The target is a Bacteroidales protein annotated as containing a Fibrobacter succinogenes major paralogous domain. The site combines exposed strands, neighbouring loops and a greasy helical stretch near the N-terminus.

Target sequence: MKNLFYSFIVLIFTIGTNCFAQTVSGNKDGHDYVDLGLPSGRLWATCNVGATKPIEYGDYFAWGETEPKKEYSWNNYKWGKDDGQFMTKYCTKDSEGIVDNKKELEKIDDAAYVNWGGAWRTPTAKDEEELLEGCVWEWTNNYDGTGVAGRVGFSKTNTNIIFLPAAGSISGKENSTAGSEGFYWSSSLFKNTMNGSYYLCFANYYIDWRGNKRFAGKSVRAVINEDIASSKTSSKKKKKSK

The starting minibinder, 75 residues long: METKEERREEIKEIMKELFEAIKKNPKGFYITRKDLKEVFGDVDSDEMVEKLFDALGSGNLKAFMEAVEKYAKEL

Predicted complex (target, then binder):
């Protein structure tokens, strides 16, 4: 047998996992966060942008747009033309758009920053990879008795959890995956094609990251931008070093 | 020493067992990209990962094993 079955042995079996409430470590600018003990010290919001509770789907944003829409298509995507063949911002390839070499969302185009302000931002692809690897993930069809499906991330480091509802994704006017899949934008441009960006995704059989078309309406789960280590370094930097 | 054909047959057996395990207990089992790298070796094809996950999600064992066999042959 391959080592793969040893990897599956570390999956959490939990009596009463459907009864776990979202843990809260604090509040910043009116939004709750959880500390999952991640290597970066990154703090994650306990609900999606546009939501006020963990079980609410929140708003959906095309990548680099800051307001929700009724329809999501290349025709109404802010940063693309020619049916997604030509990007007008966030492009590193001259065959695919206007090259500006911007690979991460600027604040003005960041739905988390624009809607929540302050220290909040959309997670980078590295932030989402860290979350994925920092937790063991359980699927539930009935989070905390609410009837809401999604993934519960159990921190590998502490006793805290994060709930990500299976909010689906919108293409055109339809959200055919609500209740069965989750799609969470990162701030990071896809490496392979300029009309794509990275996102965390899951269903009841997998959790992964992908790069796909920027026009689609997906969820945003904000993080706090400030690094605890950087905060301490900033104090010392004021005095002497740089 | 493991031949290429022996490796391909082992990959097919493991992936079939994963399919059945997830079908039996979808709350307790899931696959990540790291798991696929462990089975298929170093994987740098986003297309392969996405195709295998989509086939797994179809719930169709035949379609899933056809995708597994395709990518096992490319090793």

Every structure and outcome here is a computed prediction, with no binding measurements behind it. Each design changes two binder residues and is compared with the parent, the best design up to that point.

## Design 1

Q: Binder L18, in helix 1, rests on target F8, while loop residue P26 grazes target W139 and N204. What is the expected affinity change for L18→N + P26→L?

A: None to speak of, so the parent stays. The binder shifts, leaving N18 just brushing target L4 and L26 without a stable partner. The leucine's contact with F8 appears dispensable in this pair.

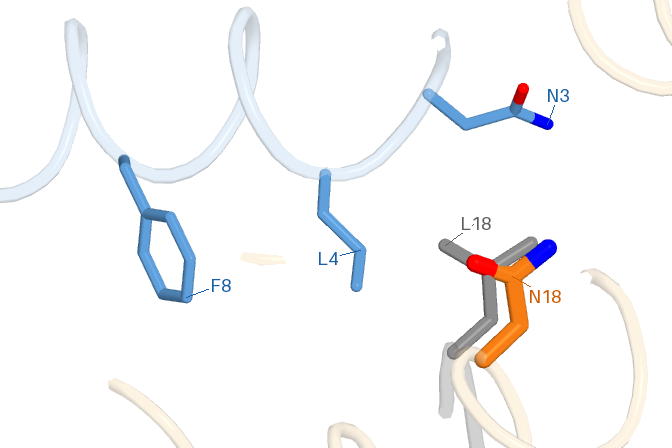
L18→N near target N3, L4 and F8, with the old side chain in gray, the new one in orange and target residues in blue. Only one of the repeated predictions is pictured each time, with dashes for its possible hydrogen bonds; some don't hold up in repeat predictions, and the text doesn't count them.

## Design 2

Q: E38, in binder helix 2, hydrogen-bonds to target S7, and V49, in helix 3, lightly touches target D208. Is the binder with E38→W + V49→K predicted to be weaker or stronger?

A: Much weaker, with no reliable placement on the target. Tryptophan cannot accept a hydrogen bond as glutamate does, and lysine puts charge at a hydrophobic position. Either could be responsible.

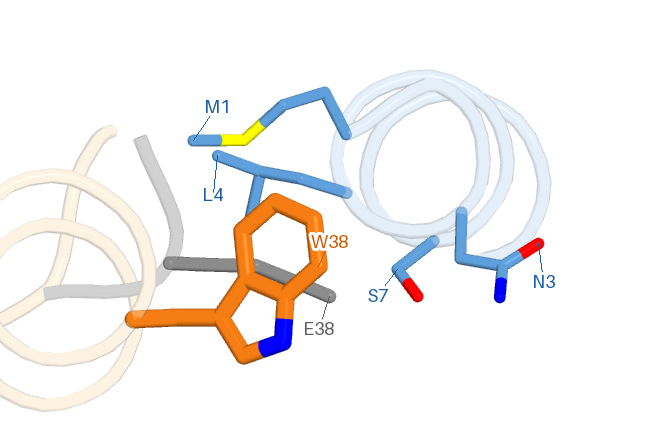
E38→W beside target M1, L4 and S7.

## Design 3

Q: Binder loop residue Y30 lies against target W137, R151, Y205 and I207 and hydrogen-bonds to the W137 backbone. L56, in helix 3, meets target Y205. Is Y30→M + L56→R predicted to bind less well than the parent?

A: Yes, far less well, and its binding mode is uncertain. Methionine lacks tyrosine's broad ring and hydroxyl, while arginine brings charge to a greasy contact. Both plausibly hurt.

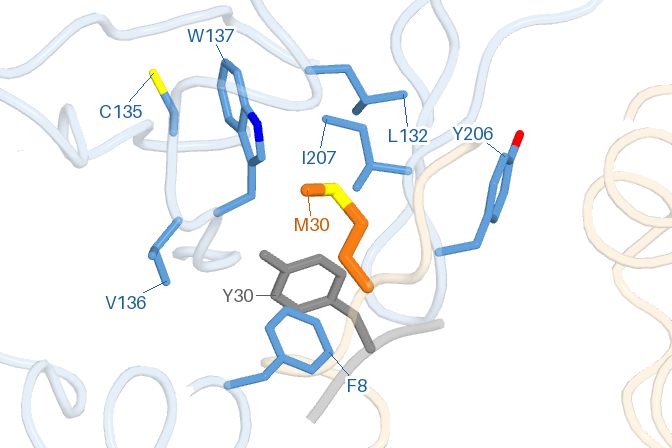
Y30→M among target residues including W137, Y206 and I207.

## Design 4

Q: D35, in binder helix 2, touches target L4, and D54, in helix 3, forms a salt bridge with target R210. How is affinity expected to respond to D35→F + D54→N?

A: With a large drop, and no dependable complex emerges. Neutral asparagine cannot keep the salt bridge, and phenylalanine may be too bulky despite its hydrophobic neighbour.

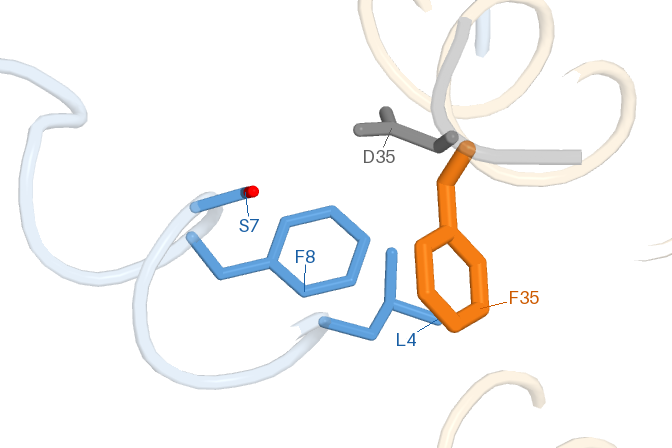
D35→F, overlaid on the parent's pose, near target L4, S7 and F8.

## Design 5

Q: Binder loop residue K27 skims target N18, E138 and W139, while D35 sits against target L4. Does K27→N + D35→F come out weaker or stronger in the prediction?

A: Far weaker, again without a trustworthy pose. Two losing designs now share D35→F, which makes it a suspect, though it is never tested alone.

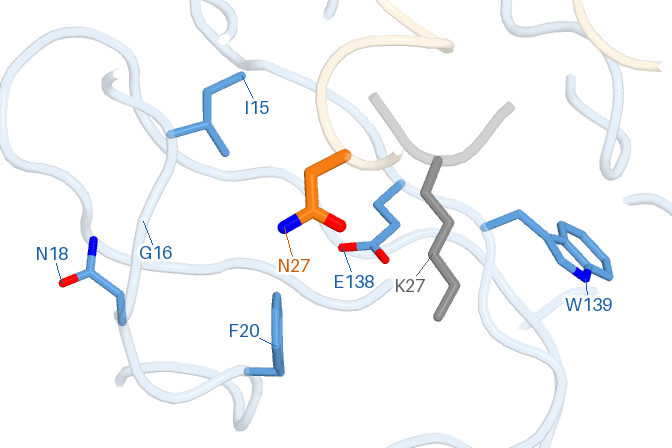
K27→N near target N18, E138 and W139.

## Design 6

Q: E9, in binder helix 1, has no consistent target contact, and L56 leans on target Y205. Is E9→K + L56→I expected to bind less well than the parent?

A: No, about as well, and the parent is kept. K9 stays clear of the target, I56 still meets Y205, and binder F29 picks up target I9. A similarly sized hydrophobic side chain seems to serve at 56.

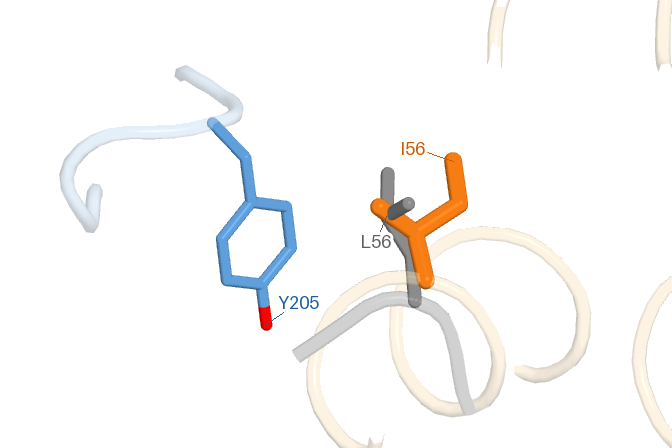
L56→I beside target Y205.

## Design 7

Q: E17, in binder helix 1, touches target F5. Loop residue I31 contacts target F8 and makes backbone hydrogen bonds with target Y205 and I207. What is the expected affinity change for E17→D + I31→L?

A: An increase, making this the new parent. D17 and L31 keep the same partners and backbone bonds, so the contacts do not explain the gain.

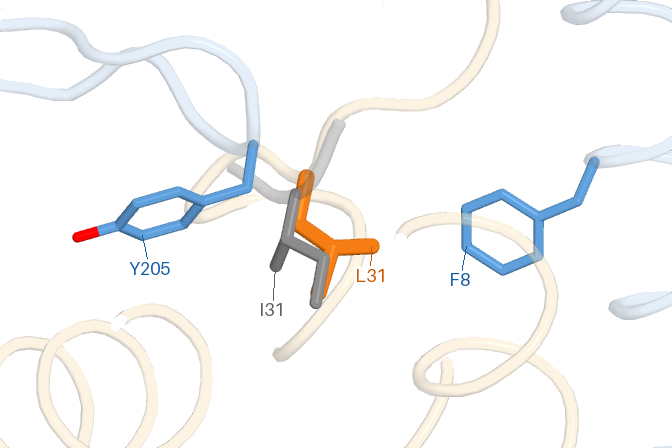
I31→L with target F8 and Y205.

## Design 8

Q: Binder L31 touches target F8 and pairs with the Y205 and I207 backbone. R33, in helix 2, lies against target D208 and W209, forming a salt bridge with the first and a hydrogen bond to the backbone of the second. Is L31→M + R33→L predicted to be weaker or stronger?

A: Much weaker, with no convincing bound position. Leucine offers neither arginine's charge nor its side-chain hydrogen bonding, a likely cost, although the flexible methionine may contribute.

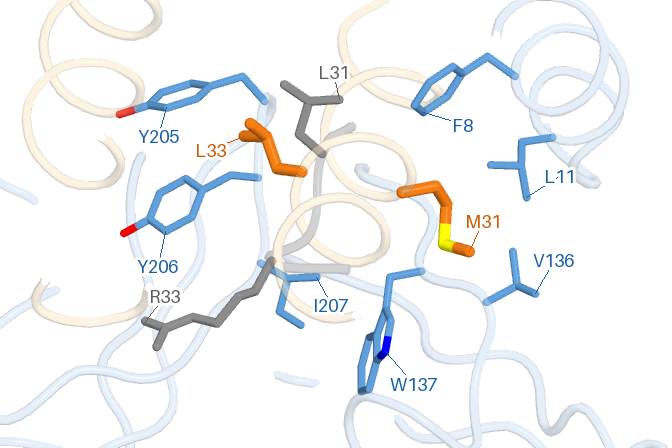
L31→M + R33→L, overlaid on the parent's pose, with target residues including F8, Y205 and I207.

## Design 9

Q: Binder loop residue T32 brushes target L132 and I207, and V39, in helix 2, grazes target M1 and L4. Is T32→M + V39→I predicted to bind less well than the parent?

A: Yes, by a wide margin, and its placement is unresolved. Such faint contacts explain little. Both side chains grow, so crowding is possible.

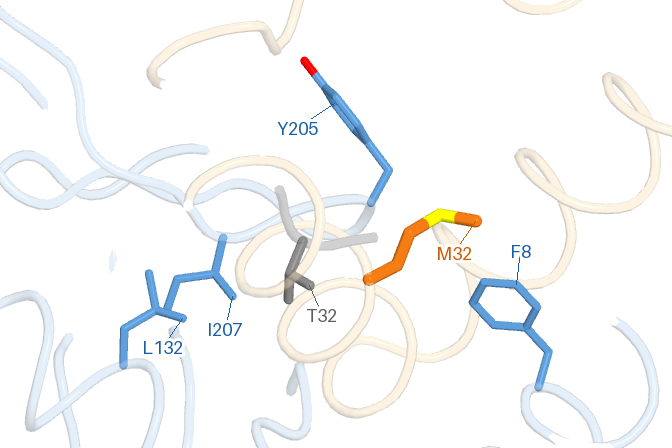
T32→M, overlaid on the parent's pose, near target L132 and I207.

## Design 10

Q: G28, in the binder loop, only just reaches target L11 and I12. L31 has its F8 contact and backbone bonds to target Y205 and I207. What should G28→Y + L31→I do to predicted affinity?

A: Raise it greatly, and both changes carry forward. Y28 settles against target I12 and T17, while I31 keeps the backbone bonds and trades F8 for target Y206. The new ring probably covers surface that glycine left open, but its share cannot be separated from the return to isoleucine.

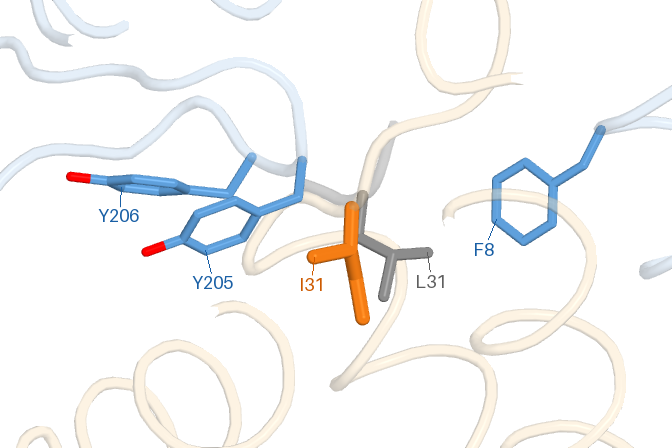
L31→I with target F8, Y205 and Y206.

## Design 11

Q: R7, in binder helix 1, skims target M1. K27 now forms a salt bridge with target E138, a hydrogen bond to the target T17 backbone and a backbone pairing with target W139. Is the modelled binding of R7→L + K27→L weaker or stronger?

A: Far weaker, and no pose can be trusted. Leucine may suit the polar surroundings of 27 poorly, or losing R7 may unsettle the binder itself.

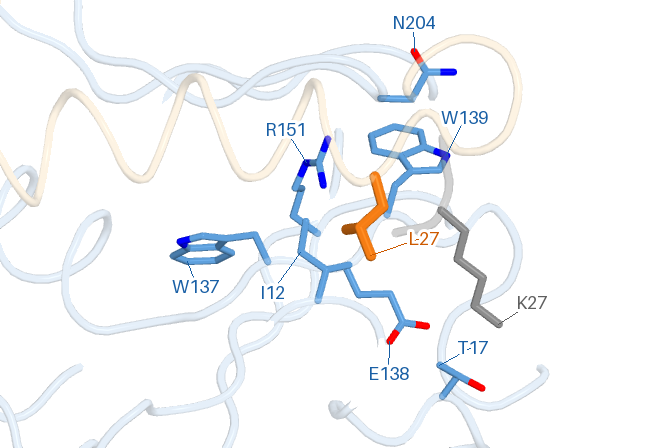
K27→L, overlaid on the parent's pose, near target T17, E138 and W139.

## Design 12

Q: Neither binder F19, in helix 1, nor loop residue S45 touches the target consistently. Is F19→Y + S45→W expected to bind less well than the parent?

A: Yes, much less well. The new residues also stay off the target, yet binder I31, R33 and E50 lose their packing against target Y206, W209 and R210, respectively. This suggests an indirect effect through the binder's shape.

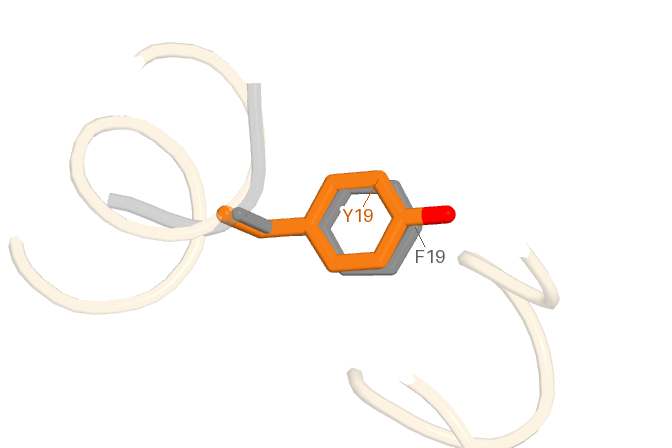
F19→Y, with no target residue close enough to show.

## Design 13

Q: Binder K27 engages target T17, E138 and W139, while loop residue G41 has no regular partner. What is the expected affinity change for K27→D + G41→K?

A: A large decrease. D27 rests on W139 and keeps that backbone bond but loses T17 and E138, and K41 finds no partner. Binder Y30 gains target Y205 as I31 loses target Y206. Aspartate may be repelled by E138, and replacing glycine may strain its loop.

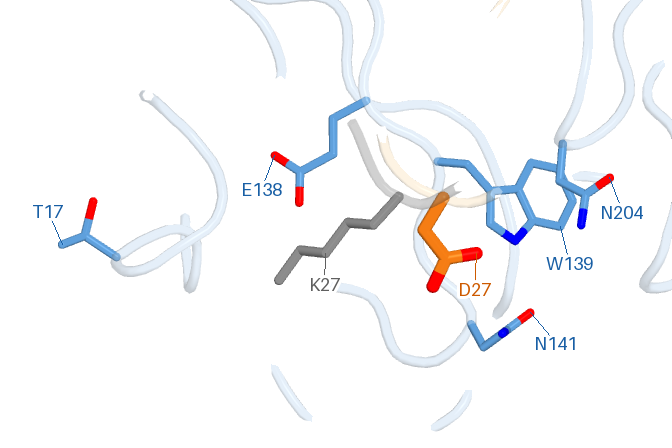
K27→D near target T17, E138 and W139.

## Design 14

Q: Binder P26 sits against target N204, and D54 only brushes target R210 in this parent. Is P26→Q + D54→Y predicted to be weaker or stronger?

A: Much weaker. Q26 adds a hydrogen bond to N204 and binder Y28 reaches target F13, but Y54 makes no lasting contact and binder E50 loses R210. Weakening the acidic patch facing that arginine, or loosening the loop, may outweigh the gains.

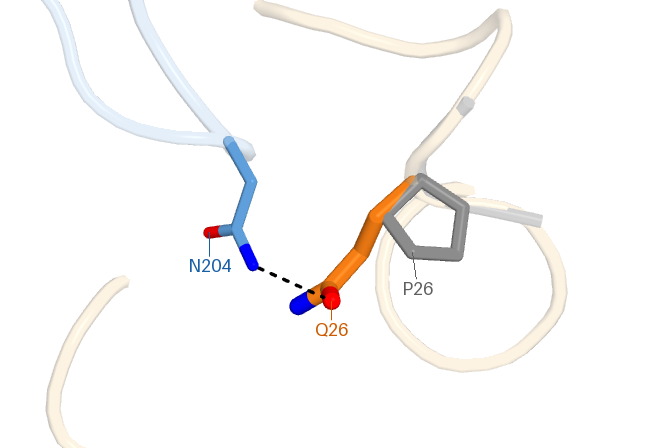
P26→Q beside target N204.

## Design 15

Q: Binder L18 now just grazes target F5, and K27 has its bonds to target T17, E138 and W139. Is L18→Y + K27→T predicted to bind less well than the parent?

A: No, better, and it becomes the parent. Y18 also only grazes F5, and binder D35 loses target F8. T27 gives up the salt bridge and the T17 bond but still touches E138 and pairs with W139. Lysine's charge is therefore not essential. Threonine's liking for extended backbones may help, though the contacts show no clear source for the gain.

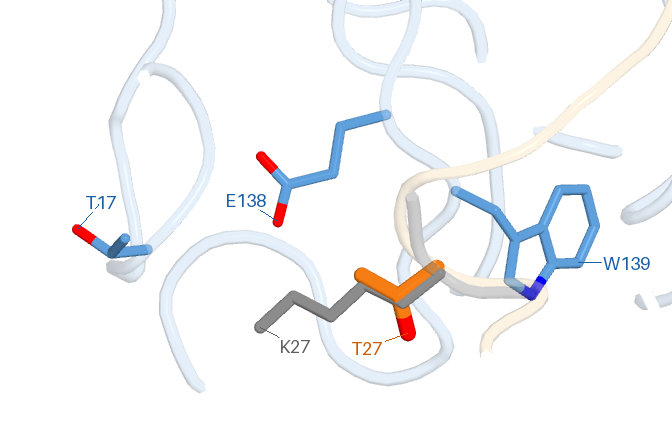
K27→T near target T17, E138 and W139.

## Design 16

Q: Binder I31 rests on target Y206 between its backbone bonds to Y205 and I207, and E50, in helix 3, lies along target R210. How is affinity expected to move with I31→Q + E50→D?

A: Sharply down, with no credible complex. Glutamine puts a polar group against an aromatic surface, and the shorter aspartate may fall short of R210.

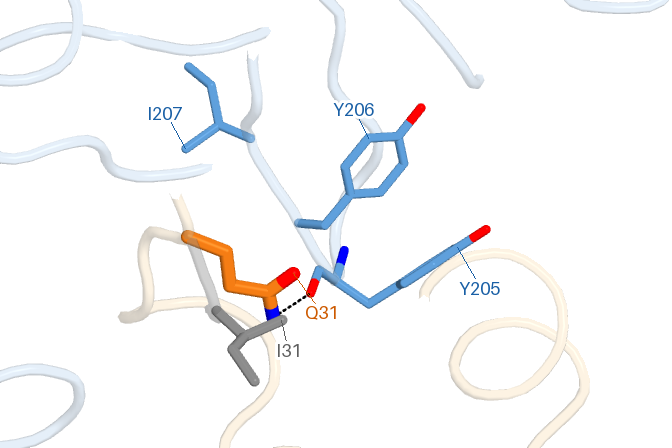
I31→Q beside target Y205, Y206 and I207.

## What the target wants

The best binder is design 15, predicted to bind far better than the start and with a confidently modelled interface. Its net changes are E17→D + L18→Y + K27→T + G28→Y.

Final sequence: METKEERREEIKEIMKDYFEAIKKNPTYFYITRKDLKEVFGDVDSDEMVEKLFDALGSGNLKAFMEAVEKYAKEL

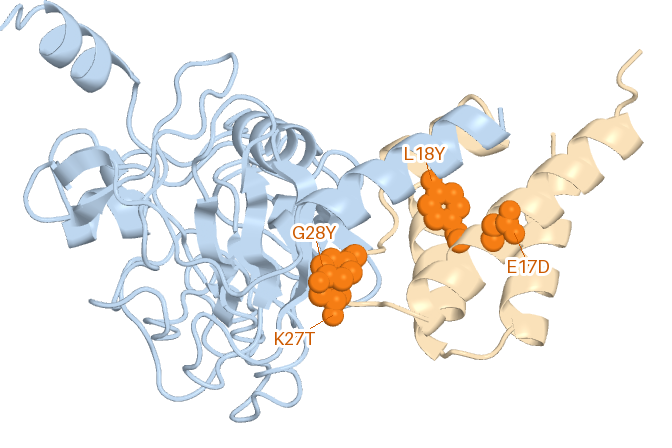
The final complex, with the target in pale blue, the binder in pale orange and side chains that differ from the start as orange spheres.

The predictions favor a binder loop that pairs with the target's backbone, through position 27 at target W139 and position 31 at target Y205 and I207. Isoleucine or leucine suits 31, and threonine or lysine suits 27. Between them, Y30 covers target W137, R151 and I207. Tyrosine at 28 accompanies the largest gain, though it ends up against target E138 instead of I12 and T17.

Around that loop, the favored designs keep binder R33 at target D208 and W209, and acidic E50 and D54 facing target R210. Binder D46 hydrogen-bonds to target N192, while hydrophobic I22, F53 and L56 cover target Y205 and Y206.

The predictions argue against stripping the charge from binder 33 or 54, removing the ring at 30, placing glutamine at 31 or aspartate at 27, and adding bulk at 35 or 38. Even positions away from the target, such as 19 and 45, call for care. Because every change came with a partner, these preferences remain inferences from pairs.